A phenylalanine sits on the helical surface of the target, a hemerythrin-like domain-containing protein from candidate division NC10, in a site that mixes hydrophobic side chains with glutamates and arginines.

Target sequence: MKQRKDGDQDLSENAQALLDALATTGRAVRLASLTGGLDDLTSQWARHVEEAEDVWFPRLVAGGPEADGPVGFCLAEHAALTARLAELAATRPTPEWLREAELLIGRLIQHLFIEARILQPLLVRTTSKAPALRANHPLQEKGKR

Starting design, an 85-residue minibinder: MSEAEKELKRLAEENGVTWEGLKKFLEYFKPSPRQAKRFKEHQIKLLKDFRKNKSPENVPALEFLANFDKYIELGEEEEEEEEEQ

Predicted complex (target, then binder):
Amino acid sequence: MKQRKDGDQDLSENAQALLDALATTGRAVRLASLTGGLDDLTSQWARHVEEAEDVWFPRLVAGGPEADGPVGFCLAEHAALTARLAELAATRPTPEWLREAELLIGRLIQHLFIEARILQPLLVRTTSKAPALRANHPLQEKGKR
Amino acid sequence: MSEAEKELKRLAEENGVTWEGLKKFLEYFKPSPRQAKRFKEHQIKLLKDFRKNKSPENVPALEFLANFDKYIELGEEEEEEEEEQ
């Protein structure tokens, strides 16, 4: 059984491809292709956030306090990145938009790296104990509602 | 040391994060020069936001950054075990 989620791998690859397209220059890249790529990325990101916060993060924190730091960092990243994606989706593509998109996509890649390198090993270690606790942590009460 | 790095070091120290630890965090991904510039700008904004917000999630997030080396060692040990199989 795979230790990594296939959906997160696709998200990381799509983010890198879009980042590479932005880095090639605004001269050769069509705006419609970039906005379509950002829409796809936004949808994949929303699924990532929903699955992580509803399924994986509750399991991690239920296994003990070792995951509290990394989960807290990733929750802050989820909130910030989701807000920035929504802002970009509502904004007309301009040179400033291109710069902000590049910065945001770079942040997404770094975030996924942290989840893969730090949270995934912790999840493997705690999976057999995940059902034990529903107390006091916001993730344990909010994950189904 | 660039201006962004000077500001990032100051912000890290204000939040209890060692500069050496944060630098390791930034370099661990092995970013290209362009990515490295963007990652530093991102961390500056993140650390400023952490000081402004009082969300309970920010306390664990700062603790994570302050102890990044410990957390990344867990990930490296897992990868080494998989390769040895």

The binder meets the target mainly through helices 2, 3 and 4, with its Leu46, Ala61, Phe64 and Leu65 gathered around that phenylalanine, the target's Phe73. All structures and binding outcomes here are a model's predictions, not measurements. Each round makes replacements in the baseline, the best binder so far.

## Round 1: R38L, P60A, E79L

In binder helix 3, R38L replaces an arginine that pairs with target Glu102 and rests on target Leu103. In helix 4, P60A replaces a proline that grazes the target's Asp68, Gly69 and Gly72, and E79L a glutamate paired with target Arg117.

The variant is predicted to bind more tightly and becomes the baseline. Binder Leu38 stays on target Leu103, binder Leu79 meets target Pro121, and the alanine makes the same light contacts as the proline. Hydrophobic packing may be worth more than those salt bridges, and alanine may steady the helix, but the contributions cannot be separated.

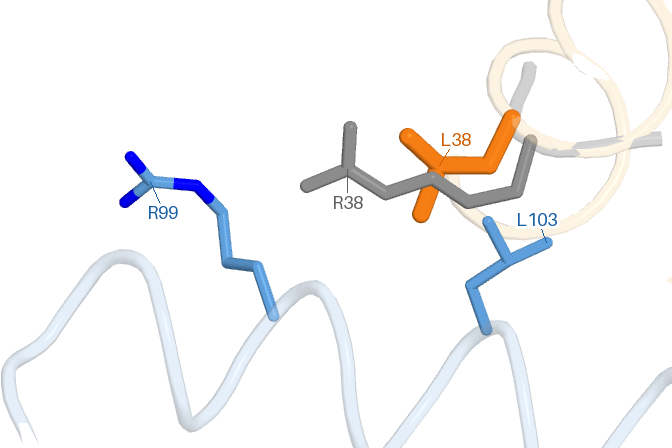
R38L, with the old binder laid onto the new pose, the old side chain gray, the new one orange, and target Arg99 and Leu103 blue. The close-ups each come from a single predicted structure, whose polar contacts are dashed; the discussion ignores those that don't recur across predictions.

## Round 2: A60V, F64E, I72V

All three replacements fall in binder helix 4. Ala60 only brushes the target, Phe64 lies against the target's Gly69, Pro70, Phe73, Ile114 and Ile118, and binder Ile72 also touches that last isoleucine.

The combination is computed to be strongly unfavorable, and the binder can no longer be placed reliably. A carboxylate facing so hydrophobic a patch is the likeliest cause, although the valines, which suit helices poorly, may contribute.

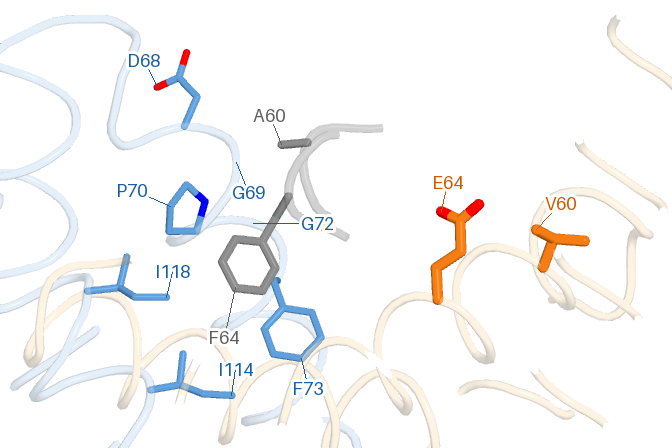
F64E and A60V laid onto the earlier pose, near target Gly69, Pro70, Phe73, Ile114 and Ile118.

## Round 3: F39P, G75E, E82Q

Phe39, in binder helix 3, covers the target's Gly106, Arg107 and Gln110. In helix 4, binder Gly75 skims target Arg117 and Pro121, while binder Glu82 rests on target Val124.

This design is predicted to bind far more weakly. It has no dependable pose from which to read contacts. Proline removes the aromatic ring and probably disturbs helix 3, though the other replacements may share the blame.

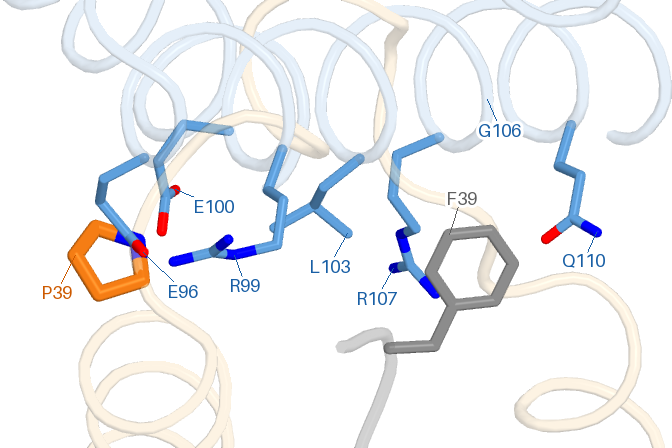
F39P laid onto the earlier pose, with target residues including Gly106, Arg107 and Gln110.

## Round 4: L74V

L74V shortens a leucine in binder helix 4 that leans on target Leu122.

The replacement is computed to be unfavorable, so leucine stays. The valine only grazes target Arg125, and binder Glu76 loses its salt bridge to target Arg117. The position seems to need leucine's reach.

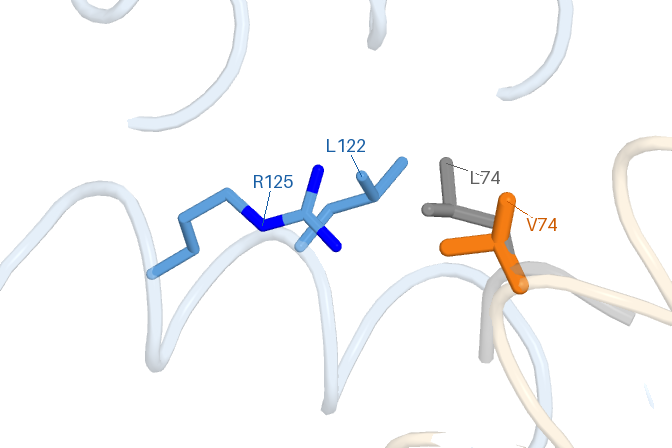
L74V beside target Leu122 and Arg125.

## Round 5: F39Q, F64H, G75I

Polar side chains replace binder Phe39, which lies over target Gly106, Arg107 and Gln110, and binder Phe64, which occupies the patch around target Phe73. Isoleucine replaces binder Gly75, close to target Arg117 and Pro121.

Much weaker binding is predicted, with no trustworthy arrangement of the complex. Histidine keeps a ring but is smaller and more polar than phenylalanine, so lost hydrophobic packing is plausible at both aromatic positions. No single replacement is isolated.

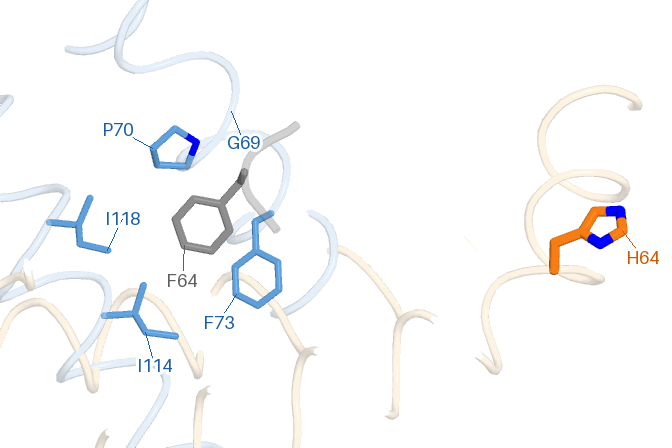
F64H laid onto the earlier pose, among target Pro70, Phe73, Ile114 and Ile118.

## Round 6: F25M, L46S, E63G

Phe25, in binder helix 2, contacts the target's Phe73 and Ile114. Binder Leu46 now only skims target Glu77 and Ala80, as binder Glu63 does target Gly69.

Together the replacements are computed to be highly unfavorable, and the binder's position becomes uncertain. Losing the ring may matter, and serine and glycine could also loosen helices 3 and 4.

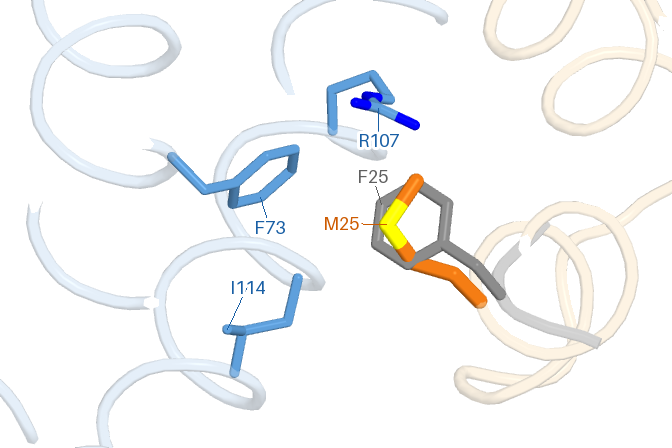
F25M laid onto the earlier pose, near target Phe73, Arg107 and Ile114.

## Round 7: H42N

His42, in binder helix 3, hydrogen-bonds to target Glu77 and lies against target Arg107.

With H42N alone, the design is predicted to bind far more tightly and takes over as the baseline. Asn42 rests on target Leu103 and hydrogen-bonds to its backbone. The wider interface adjusts too: the binder's Phe29, Gln35 and Leu38 gain contacts with the target's Arg117, Phe113 and Leu19, respectively, while some others lapse, including that of binder Phe25 with target Phe73. The compact amide probably lets helix 3 seat better against the target's main chain.

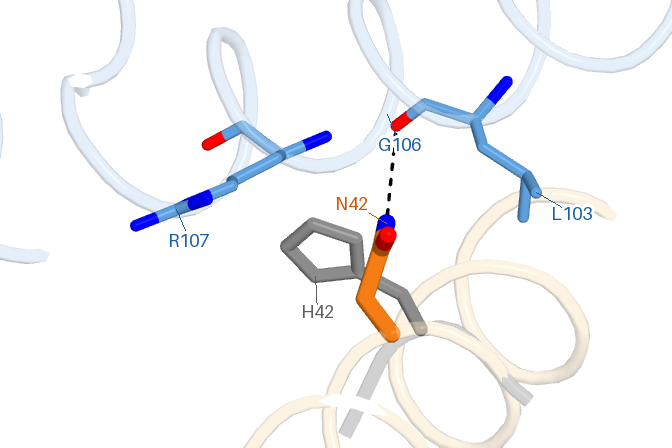
H42N, with the old binder laid onto the new pose, beside target Leu103, Gly106 and Arg107.

## Round 8: F39M

F39M puts a flexible hydrophobic chain in place of the helix 3 ring that now touches target Gln110 and Phe113.

This single replacement is computed to be very unfavorable. Met39 keeps target Gln110 but misses target Phe113, as does binder Gln35, and binder Leu38 leaves target Gly106. Hydrophobicity alone appears insufficient here, and the ring's broad, rigid face is probably what fits.

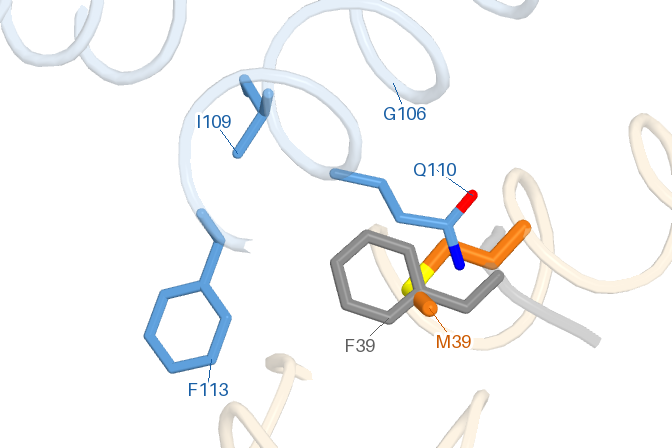
F39M with target Gly106, Ile109, Gln110 and Phe113.

## Round 9: A61L, I72L

Leucines go into binder helix 4 at Ala61, which touches target Phe73, and at Ile72, which touches target Ile118.

Tighter binding is predicted, and both replacements join the baseline. Leu61 spans the target's Phe73, Ala76 and Glu77, while binder Leu72 keeps its predecessor's partner. Binder Leu46 also reaches target Arg107, and binder Leu74 picks up target Glu66 and Leu122. Filling spare room beside target Phe73 is an attractive explanation, but neither leucine is tested alone.

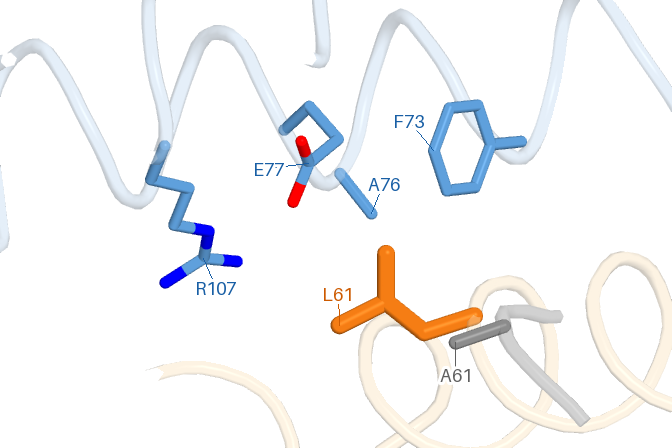
A61L with target Phe73, Ala76, Glu77 and Arg107.

## Round 10: E57A, E76D

Two glutamates of binder helix 4 are shortened: Glu57, which lies on target Ala76, and Glu76, which pairs with target Arg117.

Predicted binding is about the same, and the baseline stands. Ala57 makes only glancing contact, Asp76 preserves the salt bridge, and binder Leu46 slips off target Arg107. Either acid seems able to serve target Arg117.

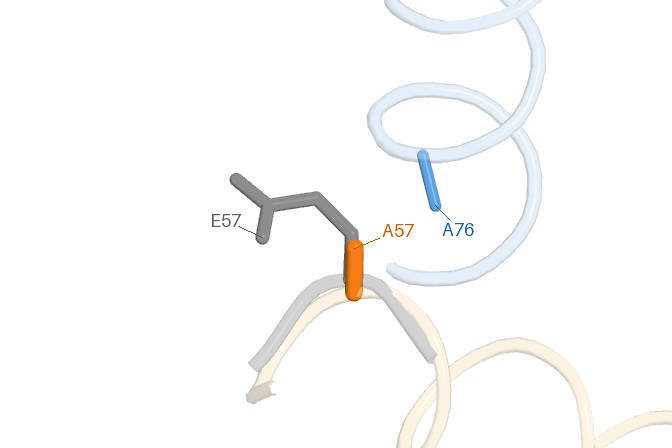
E57A beside target Ala76.

## Round 11: K45I, E57A

E57A, opposite target Ala76, now comes with K45I. Lys45, in binder helix 3, pairs with target Glu100 but also sits near the positive charge of target Arg84.

The pair is computed to be roughly neutral and is not kept. Ile45 just brushes target Leu103, and the alanine just brushes target Ala76. Removing an attraction and a repulsion together may leave little net change.

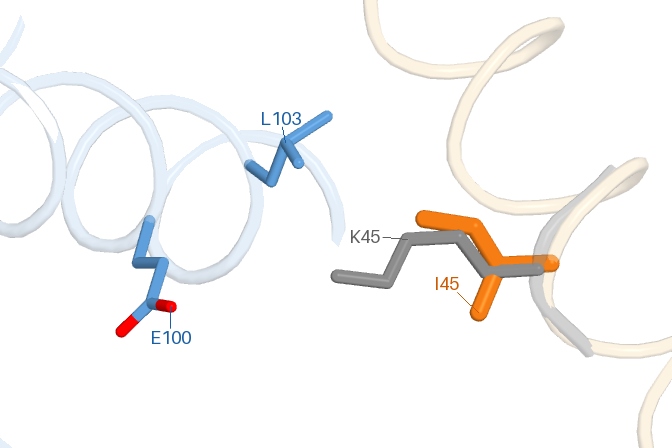
K45I near target Glu100 and Leu103.

## Round 12: E57A

Here E57A stands alone, trimming the glutamate that rests on target Ala76.

The prediction is essentially unchanged, as is the baseline. Contact with Ala76 becomes marginal, and binder Glu78 gains target Leu122. Glu57 appears dispensable, which suggests that E76D and K45I are each close to neutral too.

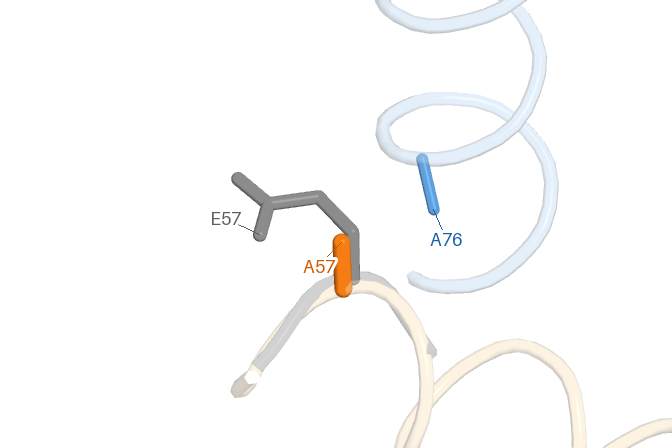
E57A opposite target Ala76.

## Round 13: Q35N, E63D

Each replacement removes one methylene. Gln35, in binder helix 3, hydrogen-bonds to target Gln16, and Glu63, in binder helix 4, grazes target Gly69.

The variant is predicted to bind much more weakly. Asn35 retains the hydrogen bond and Asp63 has no lasting contact, but the binder's Leu38, Phe39 and Leu46 lose the target's Gly106, Phe113 and Arg107, respectively. Holding that bond with a shorter side chain may pull helix 3 out of place, although aspartate could also weaken helix 4.

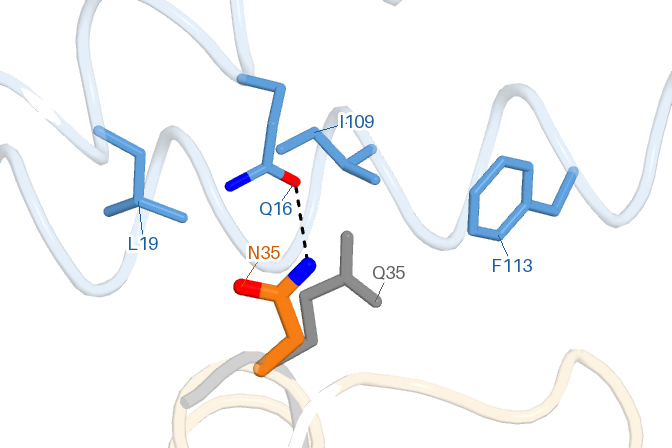
Q35N with target Gln16, Leu19, Ile109 and Phe113.

## Round 14: Y28R, E78D

Tyr28, in binder helix 2, lies against target Arg117 and hydrogen-bonds to it. Glu78, in binder helix 4, rests on target Pro121 and Arg125, forming a salt bridge with the latter.

These replacements are computed to be strongly unfavorable. Arg28 brings a positive charge close to target Arg117, while binder Asp78 keeps the salt bridge without the packing. Repulsion and reduced contact could both contribute.

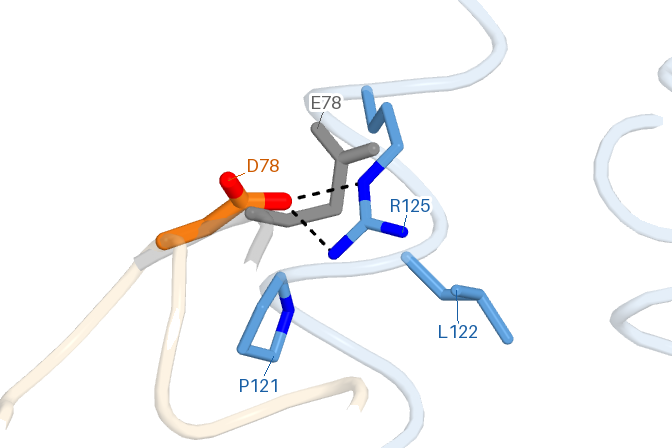
E78D with target Pro121, Leu122 and Arg125.

## Round 15: Y28L, Q43I, E76D

The binder's Tyr28 and Glu76 both engage target Arg117, whereas its Gln43, in helix 3, has no regular partner on the target.

Binding is predicted to be far weaker. Leu28 touches target Arg117 without a hydrogen bond, Asp76 still pairs with it, and binder Ile43 skims target Gln110. Because E76D is tolerated in round 10, suspicion falls on losing the tyrosine's ring and hydroxyl, though Q43I cannot be excluded.

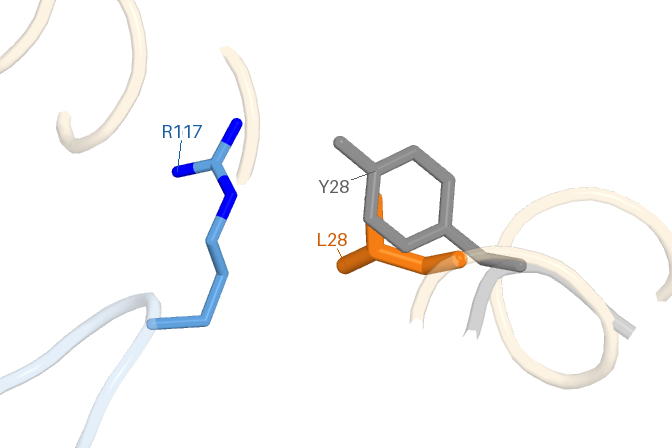
Y28L beside target Arg117.

## Round 16: F29I

Phe29, in the loop after binder helix 2, contacts the target's Phe113, Ile114 and Arg117.

F29I makes little computed difference and is not carried forward. Ile29 retains only target Phe113. However, binder Tyr28 moves its hydrogen bond from target Arg117 to the backbone of target Ile114, and both it and binder Phe68 settle against that isoleucine. The neighbours seem to compensate for the smaller side chain.

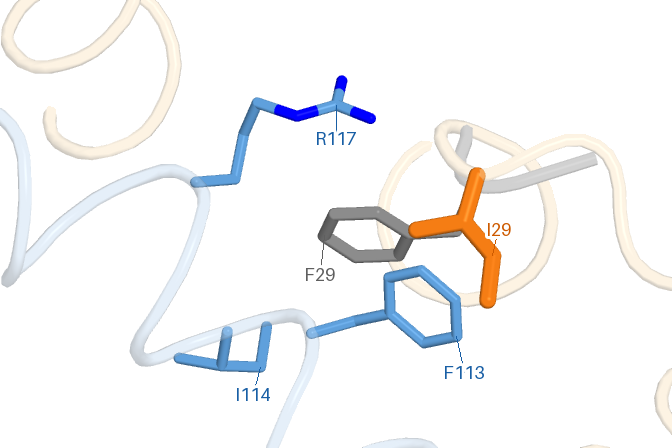
F29I with target Phe113, Ile114 and Arg117.

## Round 17: G75Q, E78Y

Larger side chains enter binder helix 4 at Gly75, which lightly touches target Arg117, Ile118 and Pro121, and at Glu78, which lies on target Pro121 and pairs with target Arg125.

The change is computed to be highly unfavorable. The binder shifts, neither new residue holds a contact, and binder Tyr28 loses its hydrogen bond to target Arg117. Crowding where glycine allowed a close approach, loss of the salt bridge, or both may be responsible.

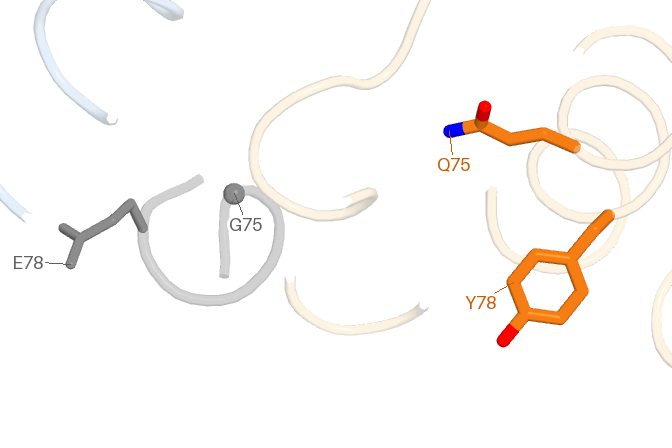
E78Y and G75Q, with the old binder laid onto the new pose and no target residue near enough to draw.

## Round 18: E57F, F64A

Binder helix 4 gains a ring at Glu57, opposite target Ala76, and gives one up at Phe64, which sits among target Pro70, Phe73, Ile114 and Ile118.

This variant is predicted to bind far more weakly and has no reliable pose. Alanine would leave the hydrophobic patch largely uncovered, consistent with the other Phe64 variants, though the bulk of binder Phe57 may also interfere.

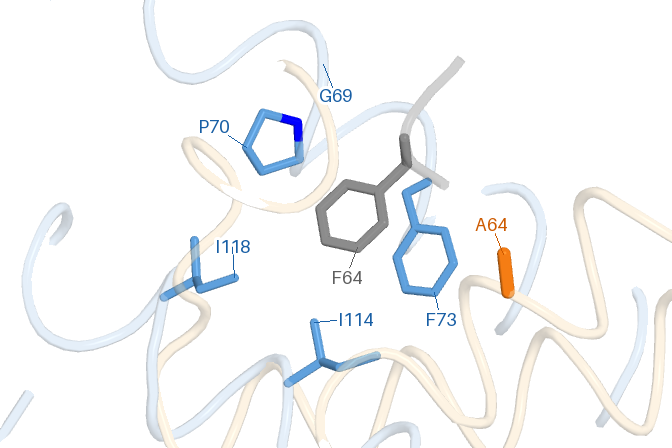
F64A laid onto the earlier pose, among target Pro70, Phe73, Ile114 and Ile118.

## Round 19: F39V, N42V

Valines replace two residues of binder helix 3: Phe39, lying on target Gly106, Gln110 and Phe113, and Asn42, bonded to the backbone of target Leu103.

The pair is computed to be very unfavorable, leaving the complex poorly defined. Valine offers neither an aromatic face nor a side-chain hydrogen bond, so helix 3 probably loses both footholds.

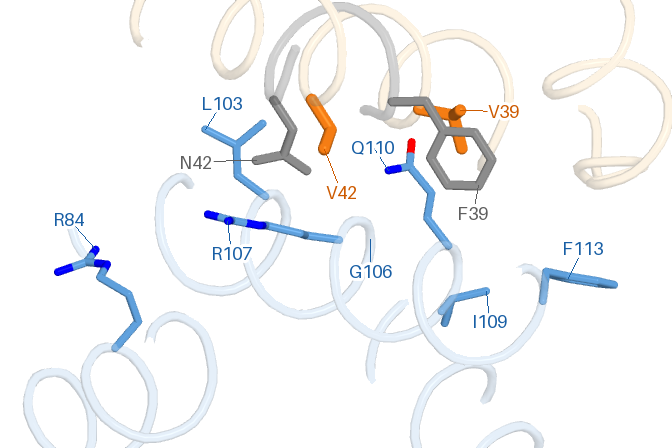
N42V and F39V with target residues including Leu103, Gly106, Gln110 and Phe113.

## What this target wants

The best design overall comes from round 9 and carries R38L, H42N, P60A, A61L, I72L and E79L. It is predicted to bind far more tightly than the start, with a confidently modelled interface.

Final sequence: MSEAEKELKRLAEENGVTWEGLKKFLEYFKPSPRQAKLFKENQIKLLKDFRKNKSPENVALLEFLANFDKYLELGEEELEEEEEQ

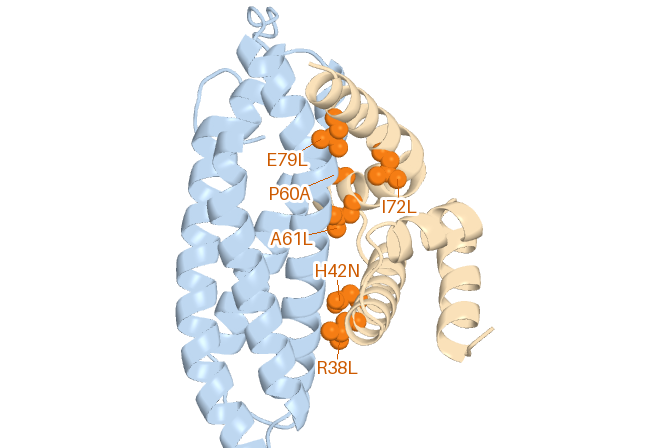
The final complex, with the target pale blue, the binder pale orange, and side chains that differ from the start as orange spheres.

On binder helix 3, the predictions favor a small amide at position 42, bonded to the backbone of target Leu103, and a phenylalanine at 39, over target Gly106, Gln110 and Phe113. Single replacements support both. On helix 4, they favor a hydrophobic face running from target Phe73 past Ile118 to Leu122, built from the binder's Phe64 and leucines at 61, 72, 74 and 79. Of these only Leu74 is tested alone, and the case for Leu38 in helix 3 is likewise shared with other replacements.

More tentatively, the predictions favor keeping the binder's Tyr28 and an acid at 76 beside target Arg117, its Glu78 against target Arg125, and its full-length Gln35 toward target Gln16. Binder positions 29, 45 and 57 tolerate some change. The computed losses argue against removing the rings at 39 or 64 and against shortening Leu74, and, less certainly, against enlarging Gly75, placing a positive charge beside target Arg117, or putting proline or glycine into the contacting helices.